How does a small protein grip a surface where greasy side chains, charged groups and exposed backbone lie side by side? It has to cover the hydrocarbon while giving any polar group it buries a partner to replace water. We meet this problem on chlorophyllide reductase from Hyphomicrobiales, at a site made of helices and a loop, and our binder is a nanobody.

The target sequence, which may be one domain of the protein: MPFFHRKTALAIVGAAATLMQPFAATALPSTAKGQISVGQVMEMIEKADSSPTARQTLVAYVAGVGEAAGVMVDTIGNGGSRIVSCKNAFRLDTGSVRAALKTGAPRQSTWSETPATPLIVADMVKRAGCRIKN

The starting nanobody: EVQLVESGGGLVQAGGSLRLSCVASGIFVRTVEMAWYRQPPGNERDWVATIFGAVTLTADSVKGRFTVSRDNAKNTLYLQMNSLEPEDTATYYCWDNDNKIWGQGTLVTVSS

Backbone model:
């Protein structure tokens, strides 16, 4: 029985690695100060159709932003030195979020450095018709 | 027991409109994350839209044409579908994301 001394290089490990890499959400980076960037939110919006993880992350982020803003308005209006009054409830949708981000950061080259949340909140507050009362 | 019952499906010509309803019992639609999914013939279920609190999210494939809403007094979730295309042909399902419950589905057929 002839046996060959050749060691067959096992390239199978490399091929298996190229077939199924786990998609760590390679989210575009947060800002240098650790804030959620326009790039990250836009990527979640773009992936929401096909990625349950991106979709669930987007829902949680957008709902959290709206709820936190509402809590702050209620807190200021009840016990602060200023009263904020809004004509409408806060509402966020994919269209309004995308539009606010594109208006506030029109060049995609700036998205990794531009904080998303201030742009979304400013747009939401404006659409709700908020004003400061004396 | 949570139950979701869809209705409003049917046959419609391309360019037409339909409104789907999902009547819920055992939950209040106001307090849960609700969604619409659709299953084209021979394919997997695809996400269409989500509503939770004051937030609505809509899939890019139907953006500008479909609108999710709810009527809390009727405990009903809606999907308004406009500018329908043959590619929108599917069984549409209501989904309670909190309790992981599907409705029975309602068939929408869009003819050329």
């Amino acid at each position: 029985m002839p046996f060959f001394h050749r060691k067959t290089a096992l390239a199978i490990v490399g091929a298996a690695a190229t077939l199924m890499q786990p998609f760590a959400a390679t989210a575009l980076p947060s800002t240098a100060k650790g804030q959620i960037s326009v790039g990250q939110v836009m990527e979640m919006i773009e992936k929401a159709d096909s990625s349950p993880t991106a979709r669930q992350t987007l829902v949680a982020y957008v709902a959290g932003v709206g709820e936190a803003a509402g809590v702050m308005v209620d807190t200021i209006g009840n016990g602060g030195s200023r009263i904020v009054s809004c004509k409408n409830a806060f509402r966020l949708d994919t269209g309004s979020v995308r539009a606010a981000l594109k208006t506030g950061a029109p060049r995609q080259s700036t998205w990794s450095e531009t904080p998303a949340t201030p742009l979304i909140v400013a747009d939401m507050v404006k659409r709700a018709g908020c004003r400061i009362k004396n | 027991e949570v139950q979701l019952v869809e209705s409003g499906g049917g046959l419609v010509q391309a360019g037409g409109s339909l409104r789907l309803s999902c009547v819920a019992s055992g939950i209040f639609v106001r307090t849960v994350e609700m969604a619409w999914y659709r299953q084209p013939p021979g394919n997997e279920r695809d996400w269409v839209a989500t509503i939770f609190g004051a937030v609505t999210l809509t899939a890019d494939s139907v953006k500008g044409r479909f609108t999710v809403s709810r009527d809390n007094a009727k405990n009903t979730l809606y999907l308004q579908m406009n500018s329908l295309e043959p590619e929108d042909t599917a069984t549409y399902y209501c989904w309670d994301n909190d309790n992981k419950i599907w409705g029975q589905g309602t068939l929408v057929t869009v003819s050329s």

Nothing here rests on a binding measurement, since every structure and effect is a prediction. Numbering runs sequentially along each chain and follows no antibody scheme. Target residues are labelled as such, and all others are the nanobody's. We compare each mutant with the reference, the best design up to that point.

## Mutant 1: Leu57Phe

Leu57Phe brings a large predicted loss. In the starting design this CDR2 leucine lies against Leu58 and Val59 on a target helix. With phenylalanine, the complex can no longer be modelled reliably. A rigid ring may simply not fit here, and we keep leucine.

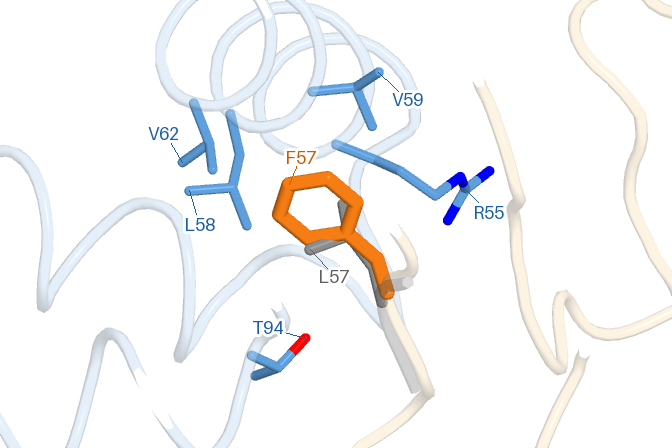
Leu57Phe near target Leu58 and Val59, with the old side chain gray, the new one orange and target residues blue. Each close-up shows one of several predicted models, with close polar atoms joined by dashes; a bond that most other predictions lack is treated as absent in the text.

## Mutant 2: Glu33Gln and Leu57Ile

With Glu33Gln and Leu57Ile, predicted affinity rises. Isoleucine keeps leucine's hydrophobic contacts with target Leu58 and Val59. In CDR1, Glu33 only grazes target Val59, while neutral glutamine also brushes target Gln56. Either the new shape or the lost charge could be responsible, and the pair becomes the reference.

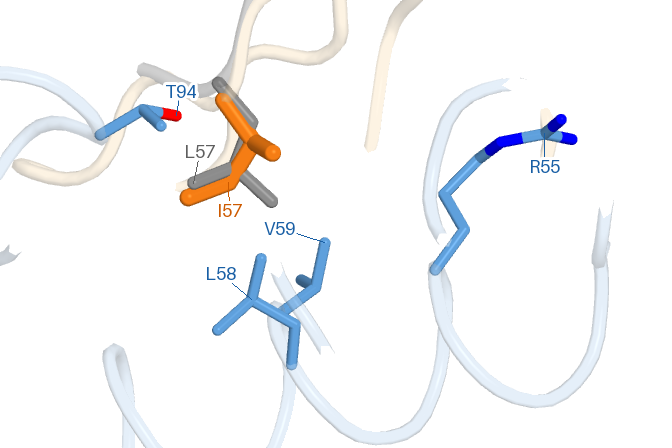
Leu57Ile beside target Arg55, Leu58, Val59 and Thr94.

## Mutant 3: Thr50Ser and Asn97Leu

Thr50Ser with Asn97Leu scores far below the reference. Thr50 rests on target Val59, whereas serine, a methyl group shorter, loses that contact and only skims target Arg55. Position 97, in CDR3, hardly reaches target Gln56 with either side chain. The missing methyl is a plausible cause, but we cannot separate the mutations, and both are dropped.

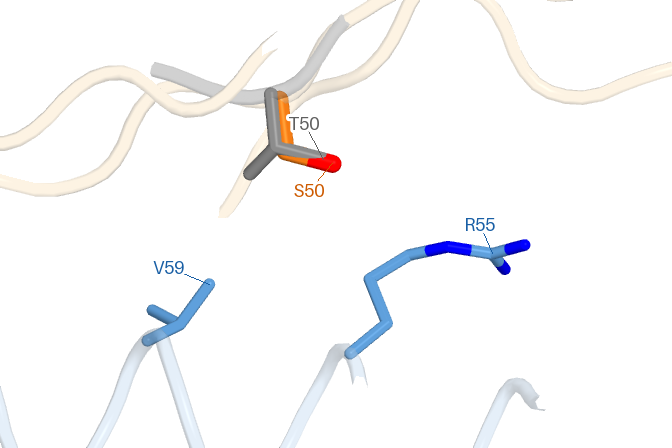
Thr50Ser with target Arg55 and Val59.

## Mutant 4: Phe52Trp and Val55Thr

Computed binding goes down with Phe52Trp and Val55Thr. Phe52 covers target Val59 and Ala63, and the larger tryptophan trades the latter for target Ala60. Thr55 touches target Val62 and Ala63 as valine does, but brings a hydroxyl to a nonpolar patch. Either could be costly, so neither goes forward.

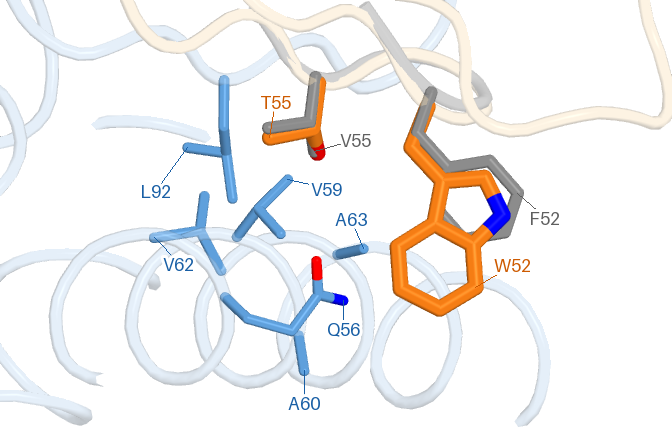
Phe52Trp and Val55Thr among target Val59, Ala60, Val62 and Ala63.

## Mutant 5: Thr50Tyr

For Thr50Tyr, predicted binding is sharply reduced. Threonine's contact with target Val59 gives way to a model with no dependable placement of the nanobody. Tyrosine is probably too bulky for this spot, and threonine stays.

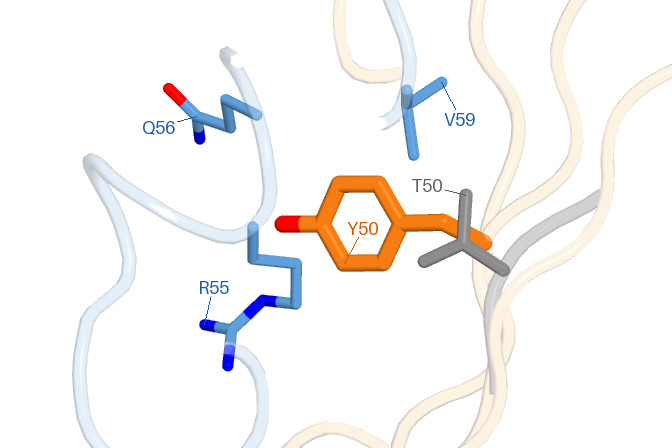
Thr50Tyr near target Arg55, Gln56 and Val59.

## Mutant 6: Ala54Glu

Ala54Glu leaves predicted binding essentially unchanged. Ala54 touches Arg91 in the target's loop and forms a backbone hydrogen bond with target Leu92. Glutamate keeps that bond and makes a salt bridge with the arginine. Such a bridge may only just repay the cost of taking water from both charges. The reference stands.

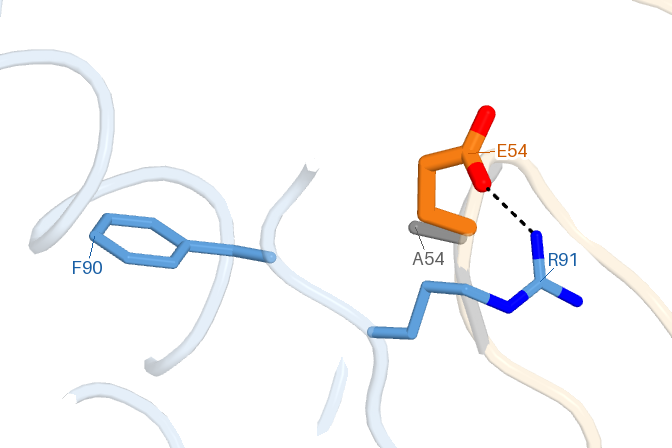
Ala54Glu beside target Phe90 and Arg91.

## Mutant 7: Thr56Val

Thr56Val scores about level with the reference. Both residues hydrogen-bond to target Leu92 and Thr94, backbone to backbone. Those bonds do not use the side chain, which may be why swapping a hydroxyl for a methyl matters so little. We carry on with threonine.

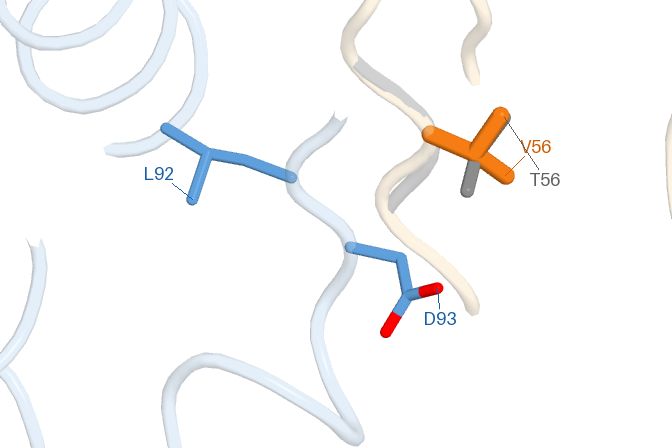
Thr56Val next to target Leu92 and Asp93.

## Mutant 8: Val55Thr and Ile57Tyr

Predicted affinity falls steeply with Val55Thr and Ile57Tyr. In the reference, Val55 meets target Val62 and Ala63, and Ile57 meets target Leu58 and Val59, but the mutant yields no trustworthy complex. Thr55 allowed a bound model earlier and Phe57 did not, so suspicion falls on the ring. We discard both mutations.

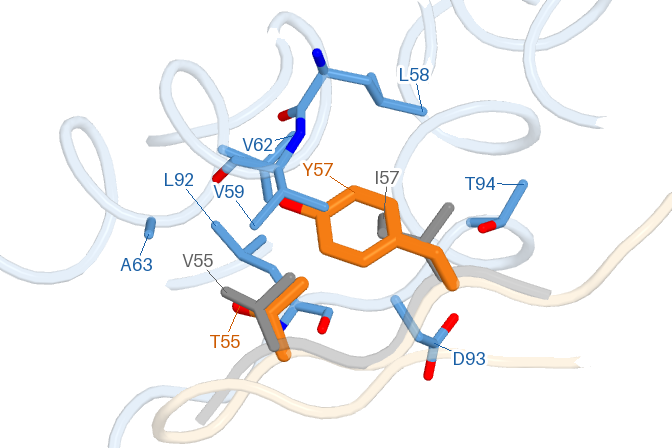
Val55Thr and Ile57Tyr laid onto the earlier design's pose, near target Leu58, Val59, Val62 and Ala63.

## Mutant 9: Phe52Arg and Ala54Val

Phe52Arg and Ala54Val together give a predicted gain. Arginine keeps phenylalanine's contact with target Val59 but gives up target Ala63. Val54 retains the backbone bond to target Leu92, while its side chain touches target Phe90 instead of Arg91. Valine against an aromatic ring is a sensible hydrophobic match, though we cannot assign the credit. This is our new reference.

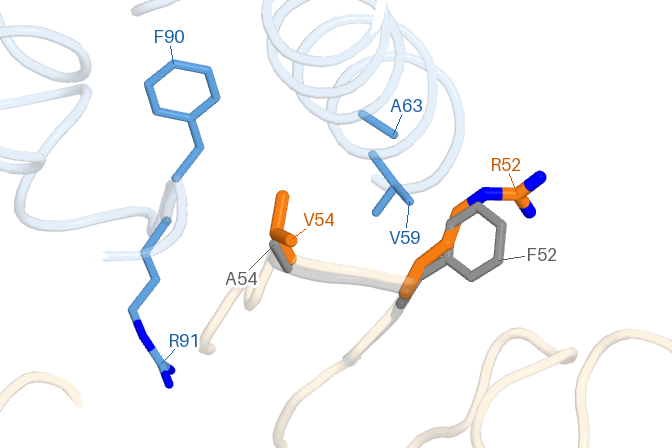
Phe52Arg and Ala54Val with target Val59, Ala63, Phe90 and Arg91.

## Mutant 10: Gln33Lys and Val54Gly

Gln33Lys plus Val54Gly sends computed binding far down. In the current reference, Gln33 hydrogen-bonds to target Gln56, and Val54 leans on target Phe90. The mutant's position on the target is too uncertain to read. Lysine may suit the amide partner poorly, and glycine both removes a side chain and may loosen CDR2. Neither is kept.

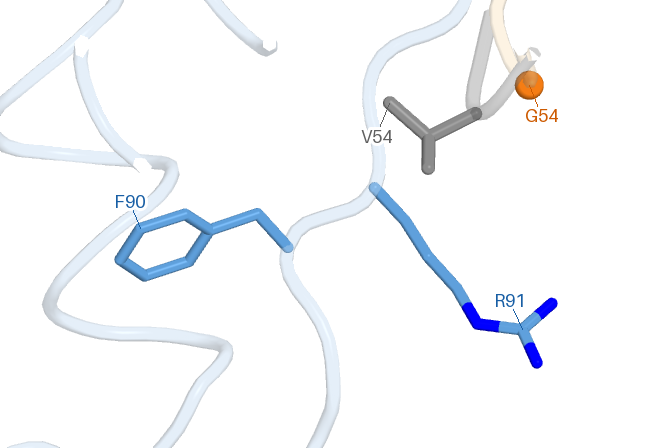
Val54Gly beside target Phe90 and Arg91.

## Mutant 11: Arg52Leu and Thr58Tyr

Predicted binding is reduced by Arg52Leu and Thr58Tyr. Leucine keeps arginine's contact with target Val59 and adds target Ala63. However, Thr58's backbone hydrogen bond to target Thr94 disappears, with tyrosine only grazing that residue and target Asp49. Framework Ser61 also loses its backbone bond to target Asp49. The lost bonds may outweigh the added contact, and we leave both mutations behind.

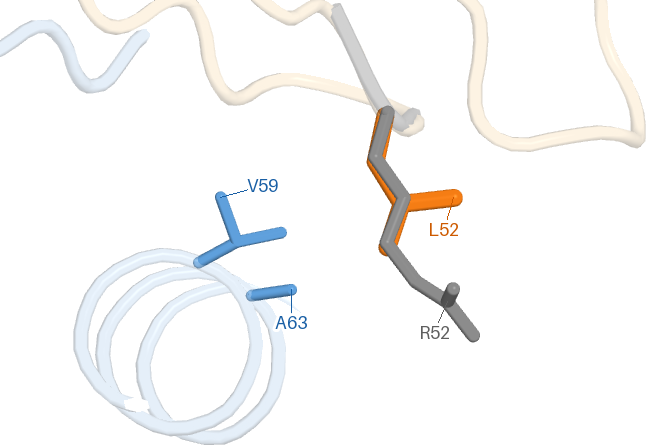
Arg52Leu against target Val59 and Ala63.

## Mutant 12: Gln33Leu and Val55Gly

Gln33Leu and Val55Gly produce a heavy predicted loss, and no credible bound model emerges. Leucine cannot make glutamine's hydrogen bond to target Gln56. Glycine has no side chain to take over valine's contacts with target Val62, Ala63 and Leu92. Either might explain the result, and the reference holds.

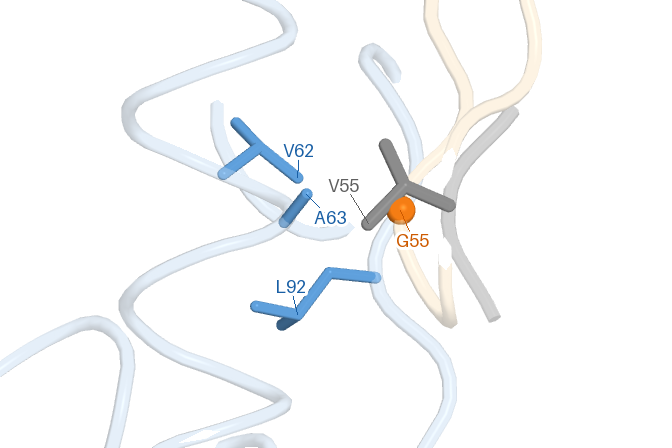
Val55Gly near target Val62, Ala63 and Leu92.

## Mutant 13: Arg52Glu

With Arg52Glu alone, predicted affinity falls a long way. Both side chains lie against target Val59, so the contacts do not explain it. Perhaps a carboxylate is harder to accommodate by this nonpolar surface than arginine's charge at the end of a longer chain. Arginine remains.

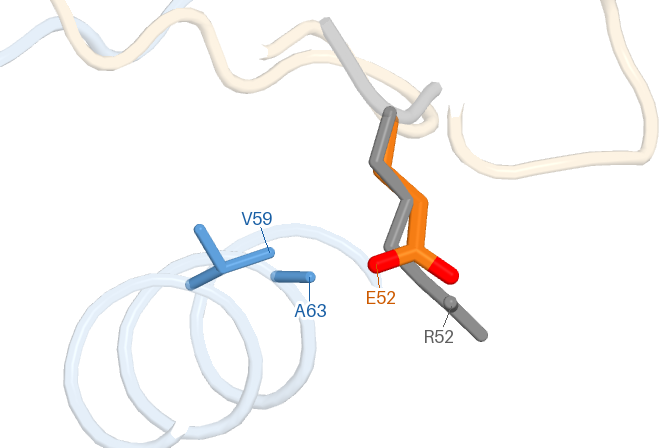
Arg52Glu with target Val59 and Ala63.

## Mutant 14: Val55Ala

Val55Ala scores above the reference. Alanine lets go of target Leu92 but still touches target Val62 and Ala63. Its neighbours adjust: Arg52 moves from target Val59 to Ala63, Val54 gains target Gly66, and Ile57 gains target Arg55. A smaller side chain seems to let CDR2 settle better against the helix, and we adopt it.

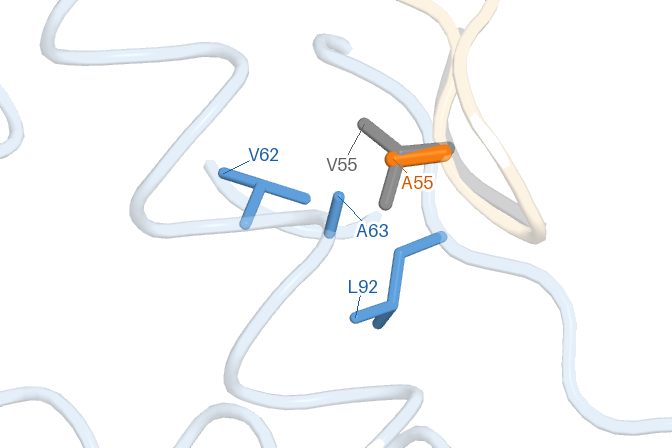
Val55Ala, with the old binder laid onto the new pose, beside target Val62, Ala63 and Leu92.

## Mutant 15: Gln33Ala and Ala55Leu

The outcome of Gln33Ala with Ala55Leu is a predicted loss. Ala33 gives up the hydrogen bond to target Gln56 and finds no lasting contact. Leu55 extends beyond alanine's partners to target Val59, Leu92 and Asp93, and other contacts appear nearby. Yet Thr56 and Thr58 lose their backbone bonds to target Thr94, and framework Asp60 loses its salt bridge with target Arg98.

Leucine may be wedging this edge apart, although the change at 33 could also contribute. Touching more of the target need not help, and we keep neither mutation.

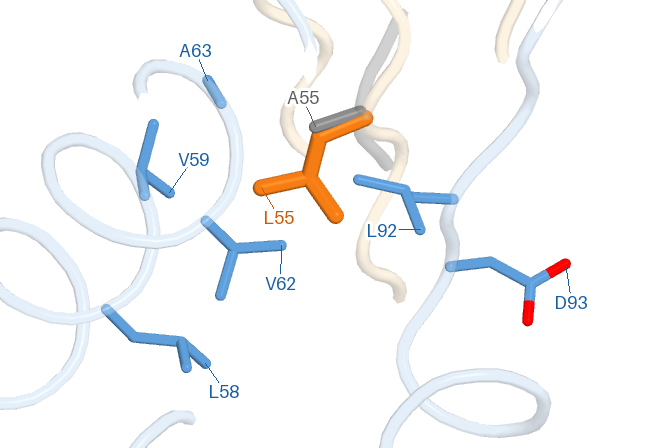
Ala55Leu among target Val59, Val62, Ala63, Leu92 and Asp93.

## Mutant 16: Thr56Met

Computed binding goes up with Thr56Met. Methionine preserves the backbone bonds to target Leu92 and Thr94 and adds contacts with target Arg91 and Asp93. Arg52 regains target Val59, Ile57 trades target Arg55 for Val62, and Asp60 no longer sits close to the like charge of target Asp49. Since valine made no real difference here, the benefit probably comes from methionine's reach. We keep it.

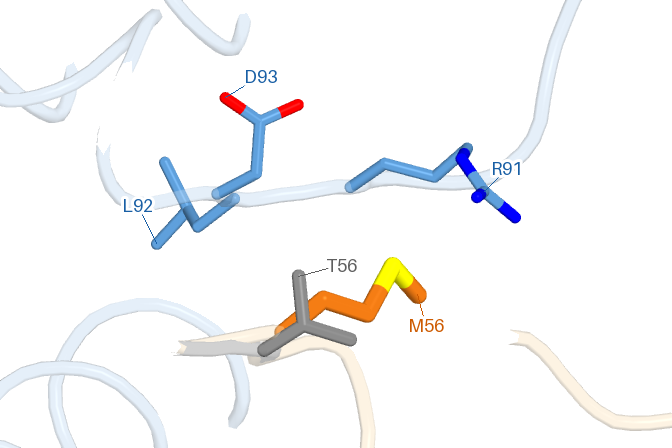
Thr56Met alongside target Arg91, Leu92 and Asp93.

## What the predictions favor

The Thr56Met mutant is the best design overall. It carries Glu33Gln, Phe52Arg, Ala54Val, Val55Ala, Thr56Met and Leu57Ile, and its predicted binding is far above that of the start, with a confidently modelled interface.

The final sequence: EVQLVESGGGLVQAGGSLRLSCVASGIFVRTVQMAWYRQPPGNERDWVATIRGVAMITADSVKGRFTVSRDNAKNTLYLQMNSLEPEDTATYYCWDNDNKIWGQGTLVTVSS

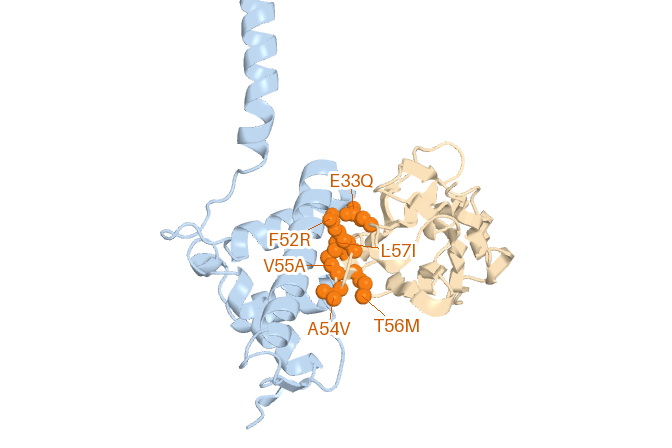
The whole final complex, with the target pale blue, the binder pale orange and side chains that differ from the start as orange spheres.

CDR2 carries most of this interface. The backbone at 54, 56 and 58 bonds to target Leu92 and Thr94, and the predictions favor side chains that leave this pairing intact. Against the helix bearing target Val59, Val62 and Ala63, they favor compact residues: threonine at 50, alanine at 55 and isoleucine at 57. Along the target's loop, they favor a long, flexible methionine at 56. Valine at 54, arginine at 52 and a hydrogen-bonding glutamine at 33 also belong to the best design, although each arrived as part of a pair.

The framework supplies the rest, untested by mutation. Trp47 lies on target Ala48, Asp49 and Arg55, Asp60 and Ser61 hydrogen-bond to target Asp49, and Asp60 pairs with target Arg98, despite the like charge of Lys63 nearby.

The predictions argue most directly against aromatic rings at 50 or 57 and glutamate at 52. On the weaker evidence of double mutants, they also advise against glycine at 54 or 55, and against bulk at 55 or 58 that may cost the backbone its hydrogen bonds.